Researcher: The target is a zonular occludens toxin domain-containing protein from Pseudomonas aeruginosa.

Target sequence: RVIITNVRGLTRERIFQVMPETPSSCDVINLDLEDLDDMEKMRTWFMWAPRGAFIIFDETQLIFLKSWREADLKRFDFPDGPEAAKASGRPMGWLDAWTRHRHFNWDIILTTPNIAYIRDDIRM

Starting nanobody, numbered sequentially: QVQLQESGGGLVQAGGSLRLSCAASGSIFSKSIMTWYRQAPGKQREWVATMVKESITFYASSVEGRFTLSRDNAKNTVYLQMNSLKPEDTAVYYCNLIRRGLMYWGQGTQVTVSS

This is the structural model for those sequences.
Amino acid sequence: RVIITNVRGLTRERIFQVMPETPSSCDVINLDLEDLDDMEKMRTWFMWAPRGAFIIFDETQLIFLKSWREADLKRFDFPDGPEAAKASGRPMGWLDAWTRHRHFNWDIILTTPNIAYIRDDIRM
Amino acid sequence: QVQLQESGGGLVQAGGSLRLSCAASGSIFSKSIMTWYRQAPGKQREWVATMVKESITFYASSVEGRFTLSRDNAKNTVYLQMNSLKPEDTAVYYCNLIRRGLMYWGQGTQVTVSS
């Protein structure tokens, strides 16, 4: 199982201690909030994360900006439309990724200093 | 803007080896996420292996231990070394690149493993 996180010091052993249901054989991908390319990897995680990945992002308000409007979210639309997304096993776009993540067998933990900083469409 | 070209596919007997290459054109190759997918006839596209950052790779359970990713940034190329091939590995293999929210696909290369 693949774990995608920006929490520094989060290791396979610590994850297993907190969540014993986690498979013992897992890969941890640590992304740095201060790295611009890593920030883009976090913002686009549902485009590249394998099925069954576990997403653990701290400081979520910095990754998924509340200021983004509908036009800003169009960048997350899957290229060549919904049929291409389905054929590739990927979400059609932003809303599909956040409302149907269980279809892709993704587990998601997001943390923030204040829940009011988090966009309504991802608060589930 | 970015074009991906797969190569190295072909016909091989079970137990054999092939190395696939995915060459990227353009200036955004470094720091990209590179993924191999495969698609057998009549099936959905299946994730095979991903390289995130230069030293971090992960694989589907069906290929782990047999397939190995590597990268040559000077040539803008990712390699998929496929060992101990099985007939079940027969598919069109696609290279995928993601950087800065943009996704690119190659045209695919056919791998056929005969028993």
């Amino acid at each position: 199982r693949v774990i995608i996180t920006n929490v520094r010091g989060l290791t396979r052993e610590r994850i297993f201690q907190v969540m014993p249901e986690t498979p013992s054989s897992c890969d941890v991908i640590n992304l740095d909030l201060e790295d611009l390319d890593d920030m883009e990897k976090m913002r686009t995680w549902f485009m590249w994360a394998p099925r069954g990945a576990f997403i653990i992002f701290d400081e979520t308000q910095l990754i998924f900006l509340k200021s983004w409007r509908e036009a800003d979210l169009k960048r997350f639309d899957f290229p060549d439309g919904p049929e291409a997304a389905k054929a590739s096993g990927r979400p059609m776009g932003w809303l599909d990724a956040w409302t149907r993540h269980r279809h892709f067998n993704w587990d998601i933990i997001l943390t923030t200093p204040n829940i009011a900083y988090i966009r309504d469409d991802i608060r589930m | 803007q970015v074009q991906l070209q797969e190569s190295g596919g072909g016909l091989v007997q079970a137990g054999g080896s092939l190395r696939l290459s995915c060459a990227a054109s353009g200036s955004i190759f470094s720091k990209s996420i590179m993924t191999w997918y495969r698609q057998a006839p009549g099936k959905q596209r299946e994730w095979v292996a991903t390289m995130v950052k230069e030293s971090i790779t992960f694989y589907a359970s069906s290929v782990e231990g047999r397939f190995t990713l590597s990268r040559d940034n000077a040539k803008n190329t990712v390699y998929l070394q496929m060992n101990s091939l099985k007939p079940e590995d027969t598919a069109v293999y696609y290279c995928n690149l993601i950087r800065r929210g943009l996704m690119y696909w190659g045209q695919g290369t056919q791998v056929t493993v005969s028993s």

Modeller: Every structure and binding effect discussed here is computed rather than measured.

Researcher: The binder's F58, in CDR2, rests against the target's V2, D27, I29 and P50. What would you expect F58I to do to binding?

Modeller: Probably strengthen it, so F58I enters the running best. Isoleucine keeps the same neighbours, and the binder's V52 gains a backbone hydrogen bond to target K41. A compact, branched side chain may let the loop settle better on this largely nonpolar patch.

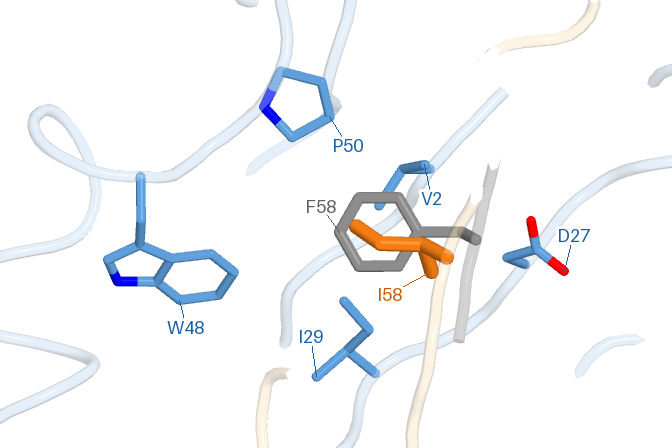
F58I with target V2, D27, I29, W48 and P50, showing the old side chain in gray, the new in orange and target residues in blue. In every panel, a dashed line is a polar contact in that particular model; only those that persist from model to model count as bonds in the text.

Researcher: Binder K53, in CDR2, forms a salt bridge with target D38 and a hydrogen bond to the N30 backbone. Does K53R reduce the hold on the target?

Modeller: Yes, the predicted hold is reduced. Arginine keeps the salt bridge but loses the hydrogen bond, and its charge lies near the target's K41, which may repel it.

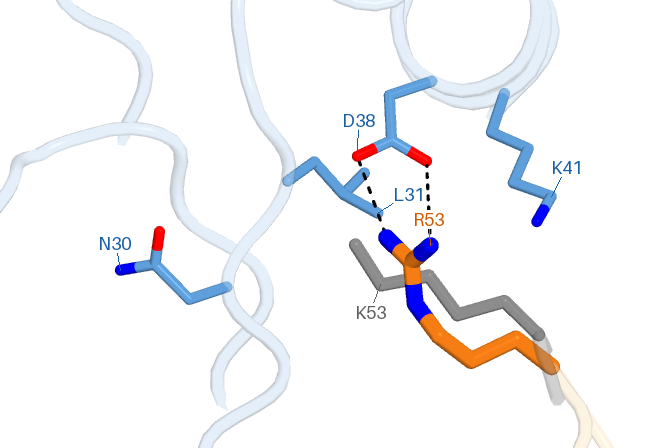
K53R with target N30, L31, D38 and K41.

Researcher: Binder I98, in CDR3, lies against target M47 and W48. Does the I98M variant bind less well than the running best?

Modeller: Yes, less well in the prediction. Methionine reaches both residues, but hydrogen bonds from binder Q44 and K53 to the target backbone at K86 and N30 disappear. The more flexible side chain may seat the binder slightly differently.

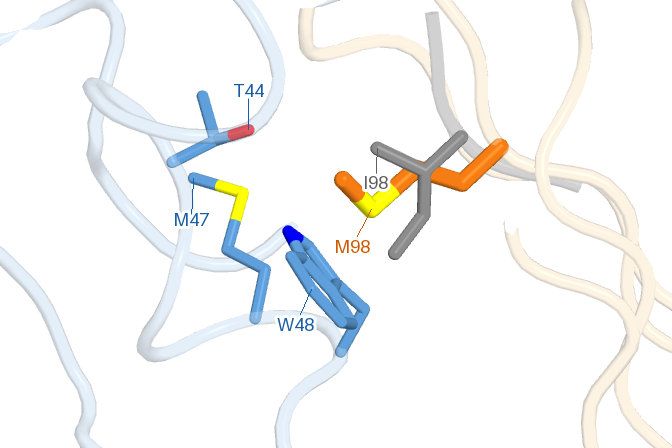
I98M with target T44, M47 and W48.

Researcher: What would you expect from K53W, replacing the lysine that meets target D38 and N30?

Modeller: Probably much weaker binding. No reliable bound arrangement emerges, so I can't describe new contacts. Tryptophan cannot form the salt bridge and may be too bulky here.

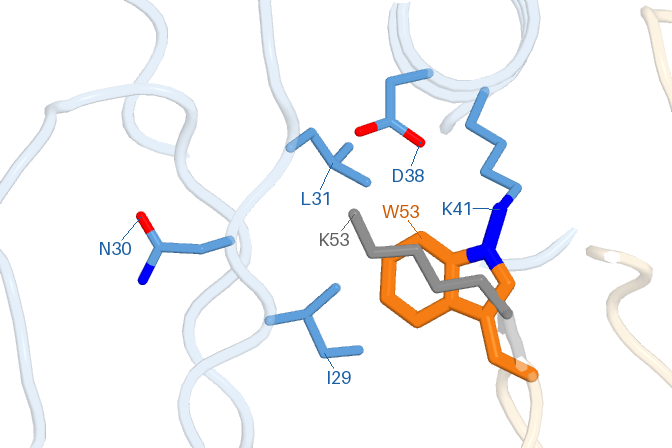
K53W with target I29, N30, L31, D38 and K41.

Researcher: Does K53N, putting a small polar residue in place of that link to D38 and N30, loosen the hold?

Modeller: Yes, it is predicted to loosen. Asparagine loses both interactions and only grazes target K41. It is uncharged and probably too short to reach lysine's partners.

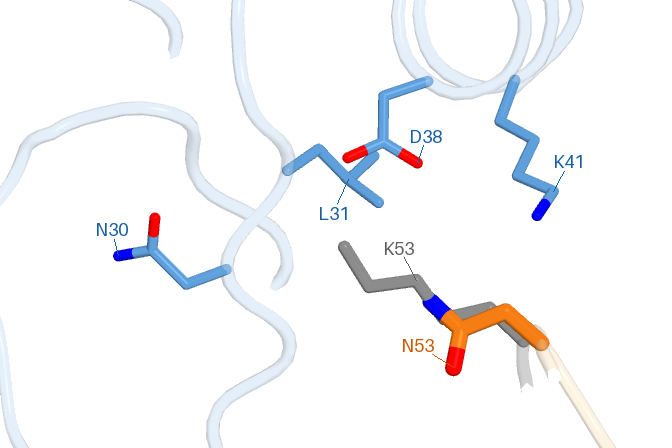
K53N with target N30, L31, D38 and K41.

Researcher: Binder I33, in CDR1, nestles against target K41 and W48. Does I33T bind less well than the running best?

Modeller: Yes, far less well, as modelled. Threonine still meets W48 and forms a hydrogen bond with K41. That bond apparently cannot replace isoleucine's nonpolar contact with the lysine's hydrocarbon stem.

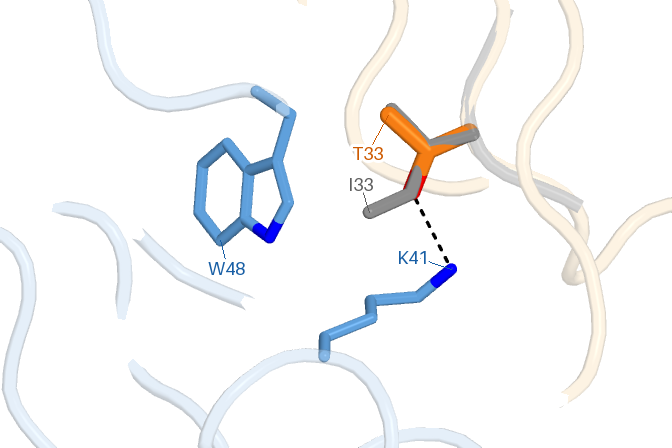
I33T with target K41 and W48.

Researcher: Binder V52, in CDR2, touches target I29 and W48, with a backbone hydrogen bond to K41. What should V52I do to binding?

Modeller: Probably weaken it. Those contacts survive, but neighbouring K53 loses its hydrogen bond to target N30. The extra carbon may nudge the loop out of a snug fit.

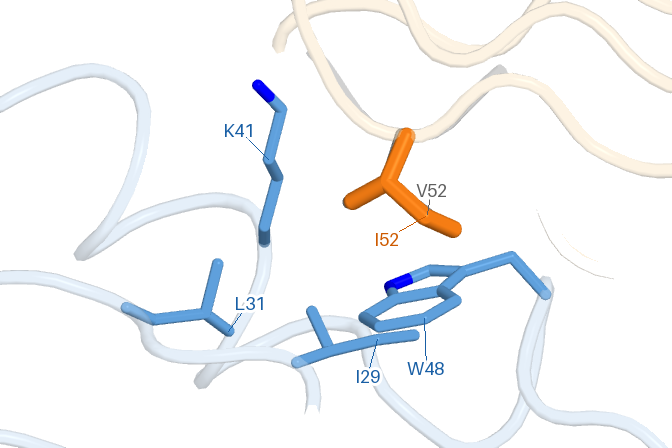
V52I with target I29, L31, K41 and W48.

Researcher: In the running best, CDR3 residue R100 only brushes target E40 and R75. Does R100K reduce the hold?

Modeller: No, the predicted hold is about the same, and R100 stays. Lysine keeps the charge and the same marginal contacts, so little seems to depend on which basic residue sits here.

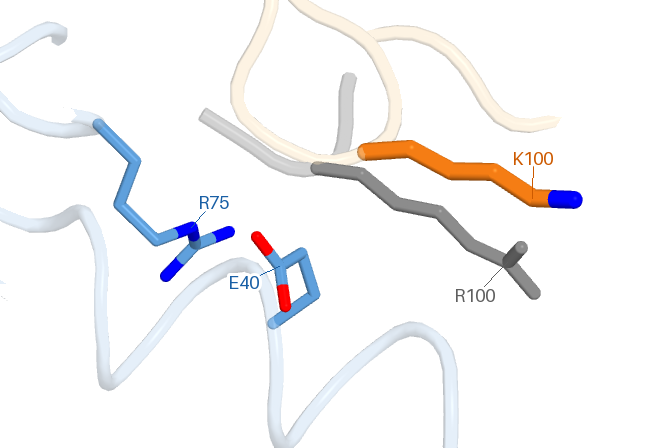
R100K with target E40 and R75.

Researcher: Does I33Y, placing a ring where isoleucine meets target K41 and W48, bind less well than the running best?

Modeller: Yes, far less well by prediction, and the binder's placement becomes uncertain. Tyrosine may simply be too large for the space beside those residues.

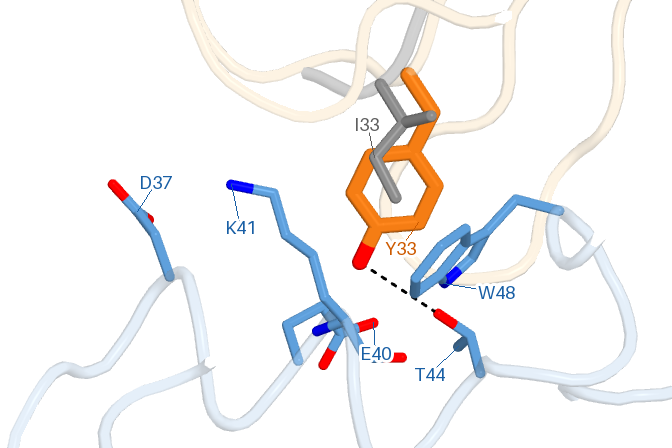
I33Y with target D37, E40, K41, T44 and W48.

Researcher: Binder I56, in CDR2, leans on target I29. What would you expect I56T to do?

Modeller: Probably very little, so I56 is retained. Threonine is similarly branched and keeps the I29 contact, which suggests this position can tolerate some polarity.

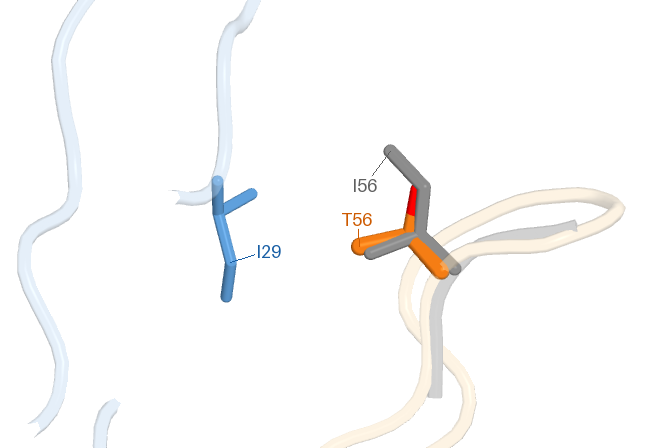
I56T with target I29.

Researcher: Does V52Y, replacing the valine beside target I29, K41 and W48, reduce the hold?

Modeller: Yes, the computed hold falls sharply, with no dependable model of the complex. Together with V52I, this suggests there is little room for anything larger than valine.

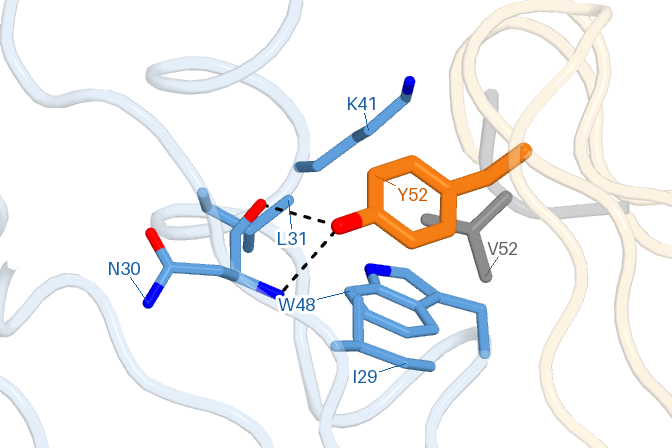
V52Y with target I29, N30, L31, K41 and W48.

Researcher: Does I33Q, swapping the isoleucine against target K41 and W48 for a flexible amide, bind less well?

Modeller: Yes, it is expected to bind far less well, and its position on the target is unresolved. As with threonine, a polar group seems a poor substitute for nonpolar contact here.

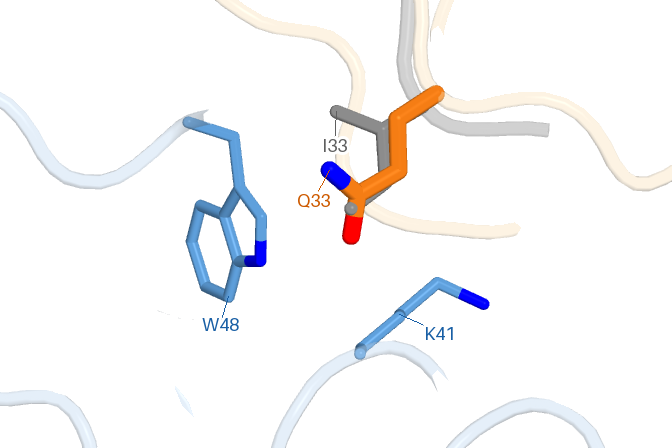
I33Q with target K41 and W48.

Researcher: Binder I58 covers target V2, D27, I29 and P50. What would you expect from the mutation I58H?

Modeller: Probably much weaker binding, and no trustworthy bound structure results. Phenylalanine was accommodated here, so a ring alone is unlikely to be the cause. Histidine's polarity more plausibly conflicts with V2, I29 and P50.

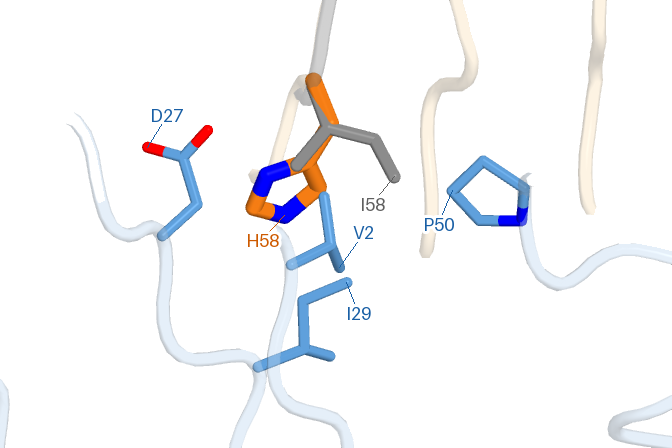
I58H, laid onto the earlier design's pose, with target V2, D27, I29 and P50.

Researcher: Binder G101, in CDR3, makes a backbone hydrogen bond to target E40. Does G101L reduce the hold?

Modeller: No, the modelled hold is roughly unchanged, and the mutation is not kept. Leucine reaches target T44, R75 and F76, while binder R99 and R100 gain salt bridges to E40. However, position 101 loses its hydrogen bond, as does binder Q44 with target K86. The gains and losses may cancel.

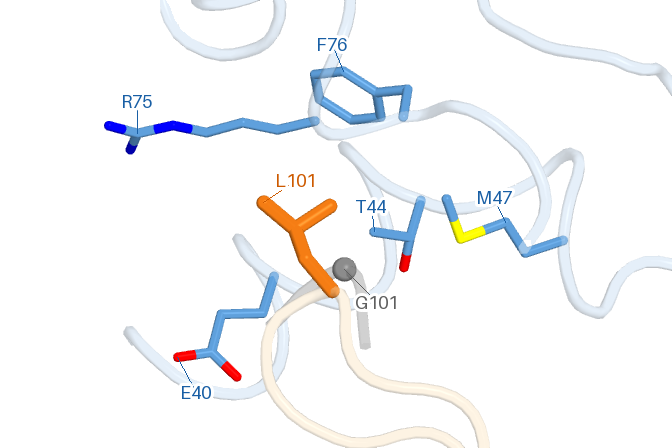
G101L with target E40, T44, M47, R75 and F76.

Researcher: Does G101A, adding just a methyl to the glycine bonded to target E40, bind less well than the running best?

Modeller: No, it is predicted to bind better, and G101A joins F58I in the running best. Alanine gives up the hydrogen bond and rests against target R75. It may add contact and stiffen the loop without the rearrangement leucine brings, though the contacts alone don't settle this.

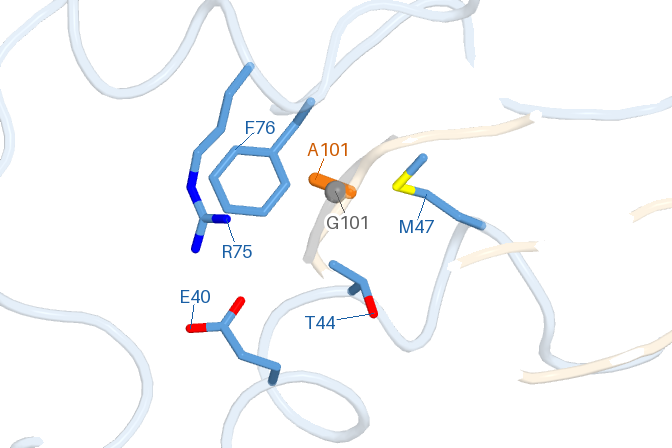
G101A with target E40, T44, M47, R75 and F76.

Researcher: On that design, what would you expect from I33W, where isoleucine touches target K41 and W48?

Modeller: Probably a large loss of binding, with no convincing placement on the target. Both large rings and both polar replacements fare badly here, suggesting that the site selects for size as well as nonpolar character.

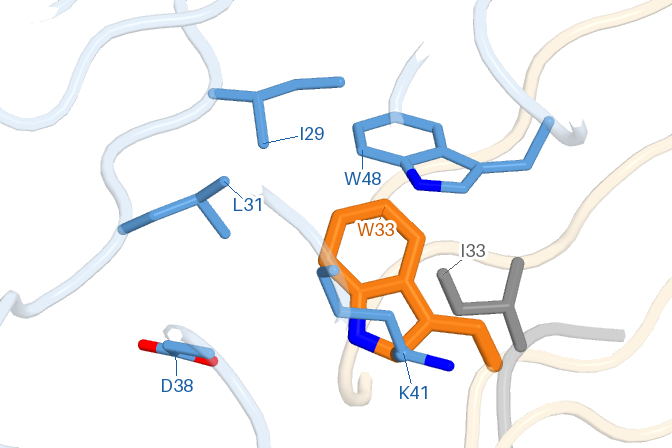
I33W with target I29, L31, D38, K41 and W48.

Researcher: Which design is best overall?

Modeller: The one carrying F58I and G101A. Its interface is confidently modelled, and it is predicted to bind far better than the starting nanobody.

Final sequence: QVQLQESGGGLVQAGGSLRLSCAASGSIFSKSIMTWYRQAPGKQREWVATMVKESITIYASSVEGRFTLSRDNAKNTVYLQMNSLKPEDTAVYYCNLIRRALMYWGQGTQVTVSS

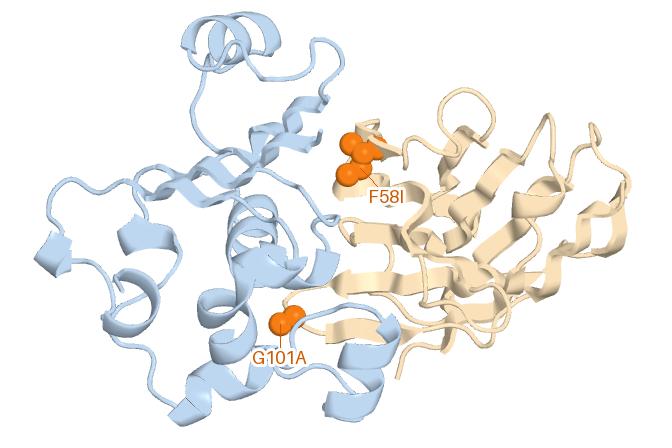
The final complex, with the target pale blue, the binder pale orange and the side chains changed by F58I and G101A as orange spheres.

Researcher: What does this target want from a binder?

Modeller: The predictions favor compact, branched, nonpolar side chains around target W48 and I29. Binder I33 sits against K41 and W48, V52 against I29 and W48, I58 against V2, I29 and P50, and I98 against M47 and W48.

They also favor positive charge facing the target's acidic helix. At binder position 53, lysine pairs with D38 and does better than arginine, asparagine or tryptophan. Binder K31 and R99 pair with target D37, and M103 covers target M47, F78 and P79, though none of those three was varied. Position 101 prefers a small alanine against target R75, while 56 and 100 tolerate the conservative swaps tried.

The predictions argue against large rings at 33, 52 and 53, polar replacements at 33 and 58, and even modest changes of shape at 52 and 98.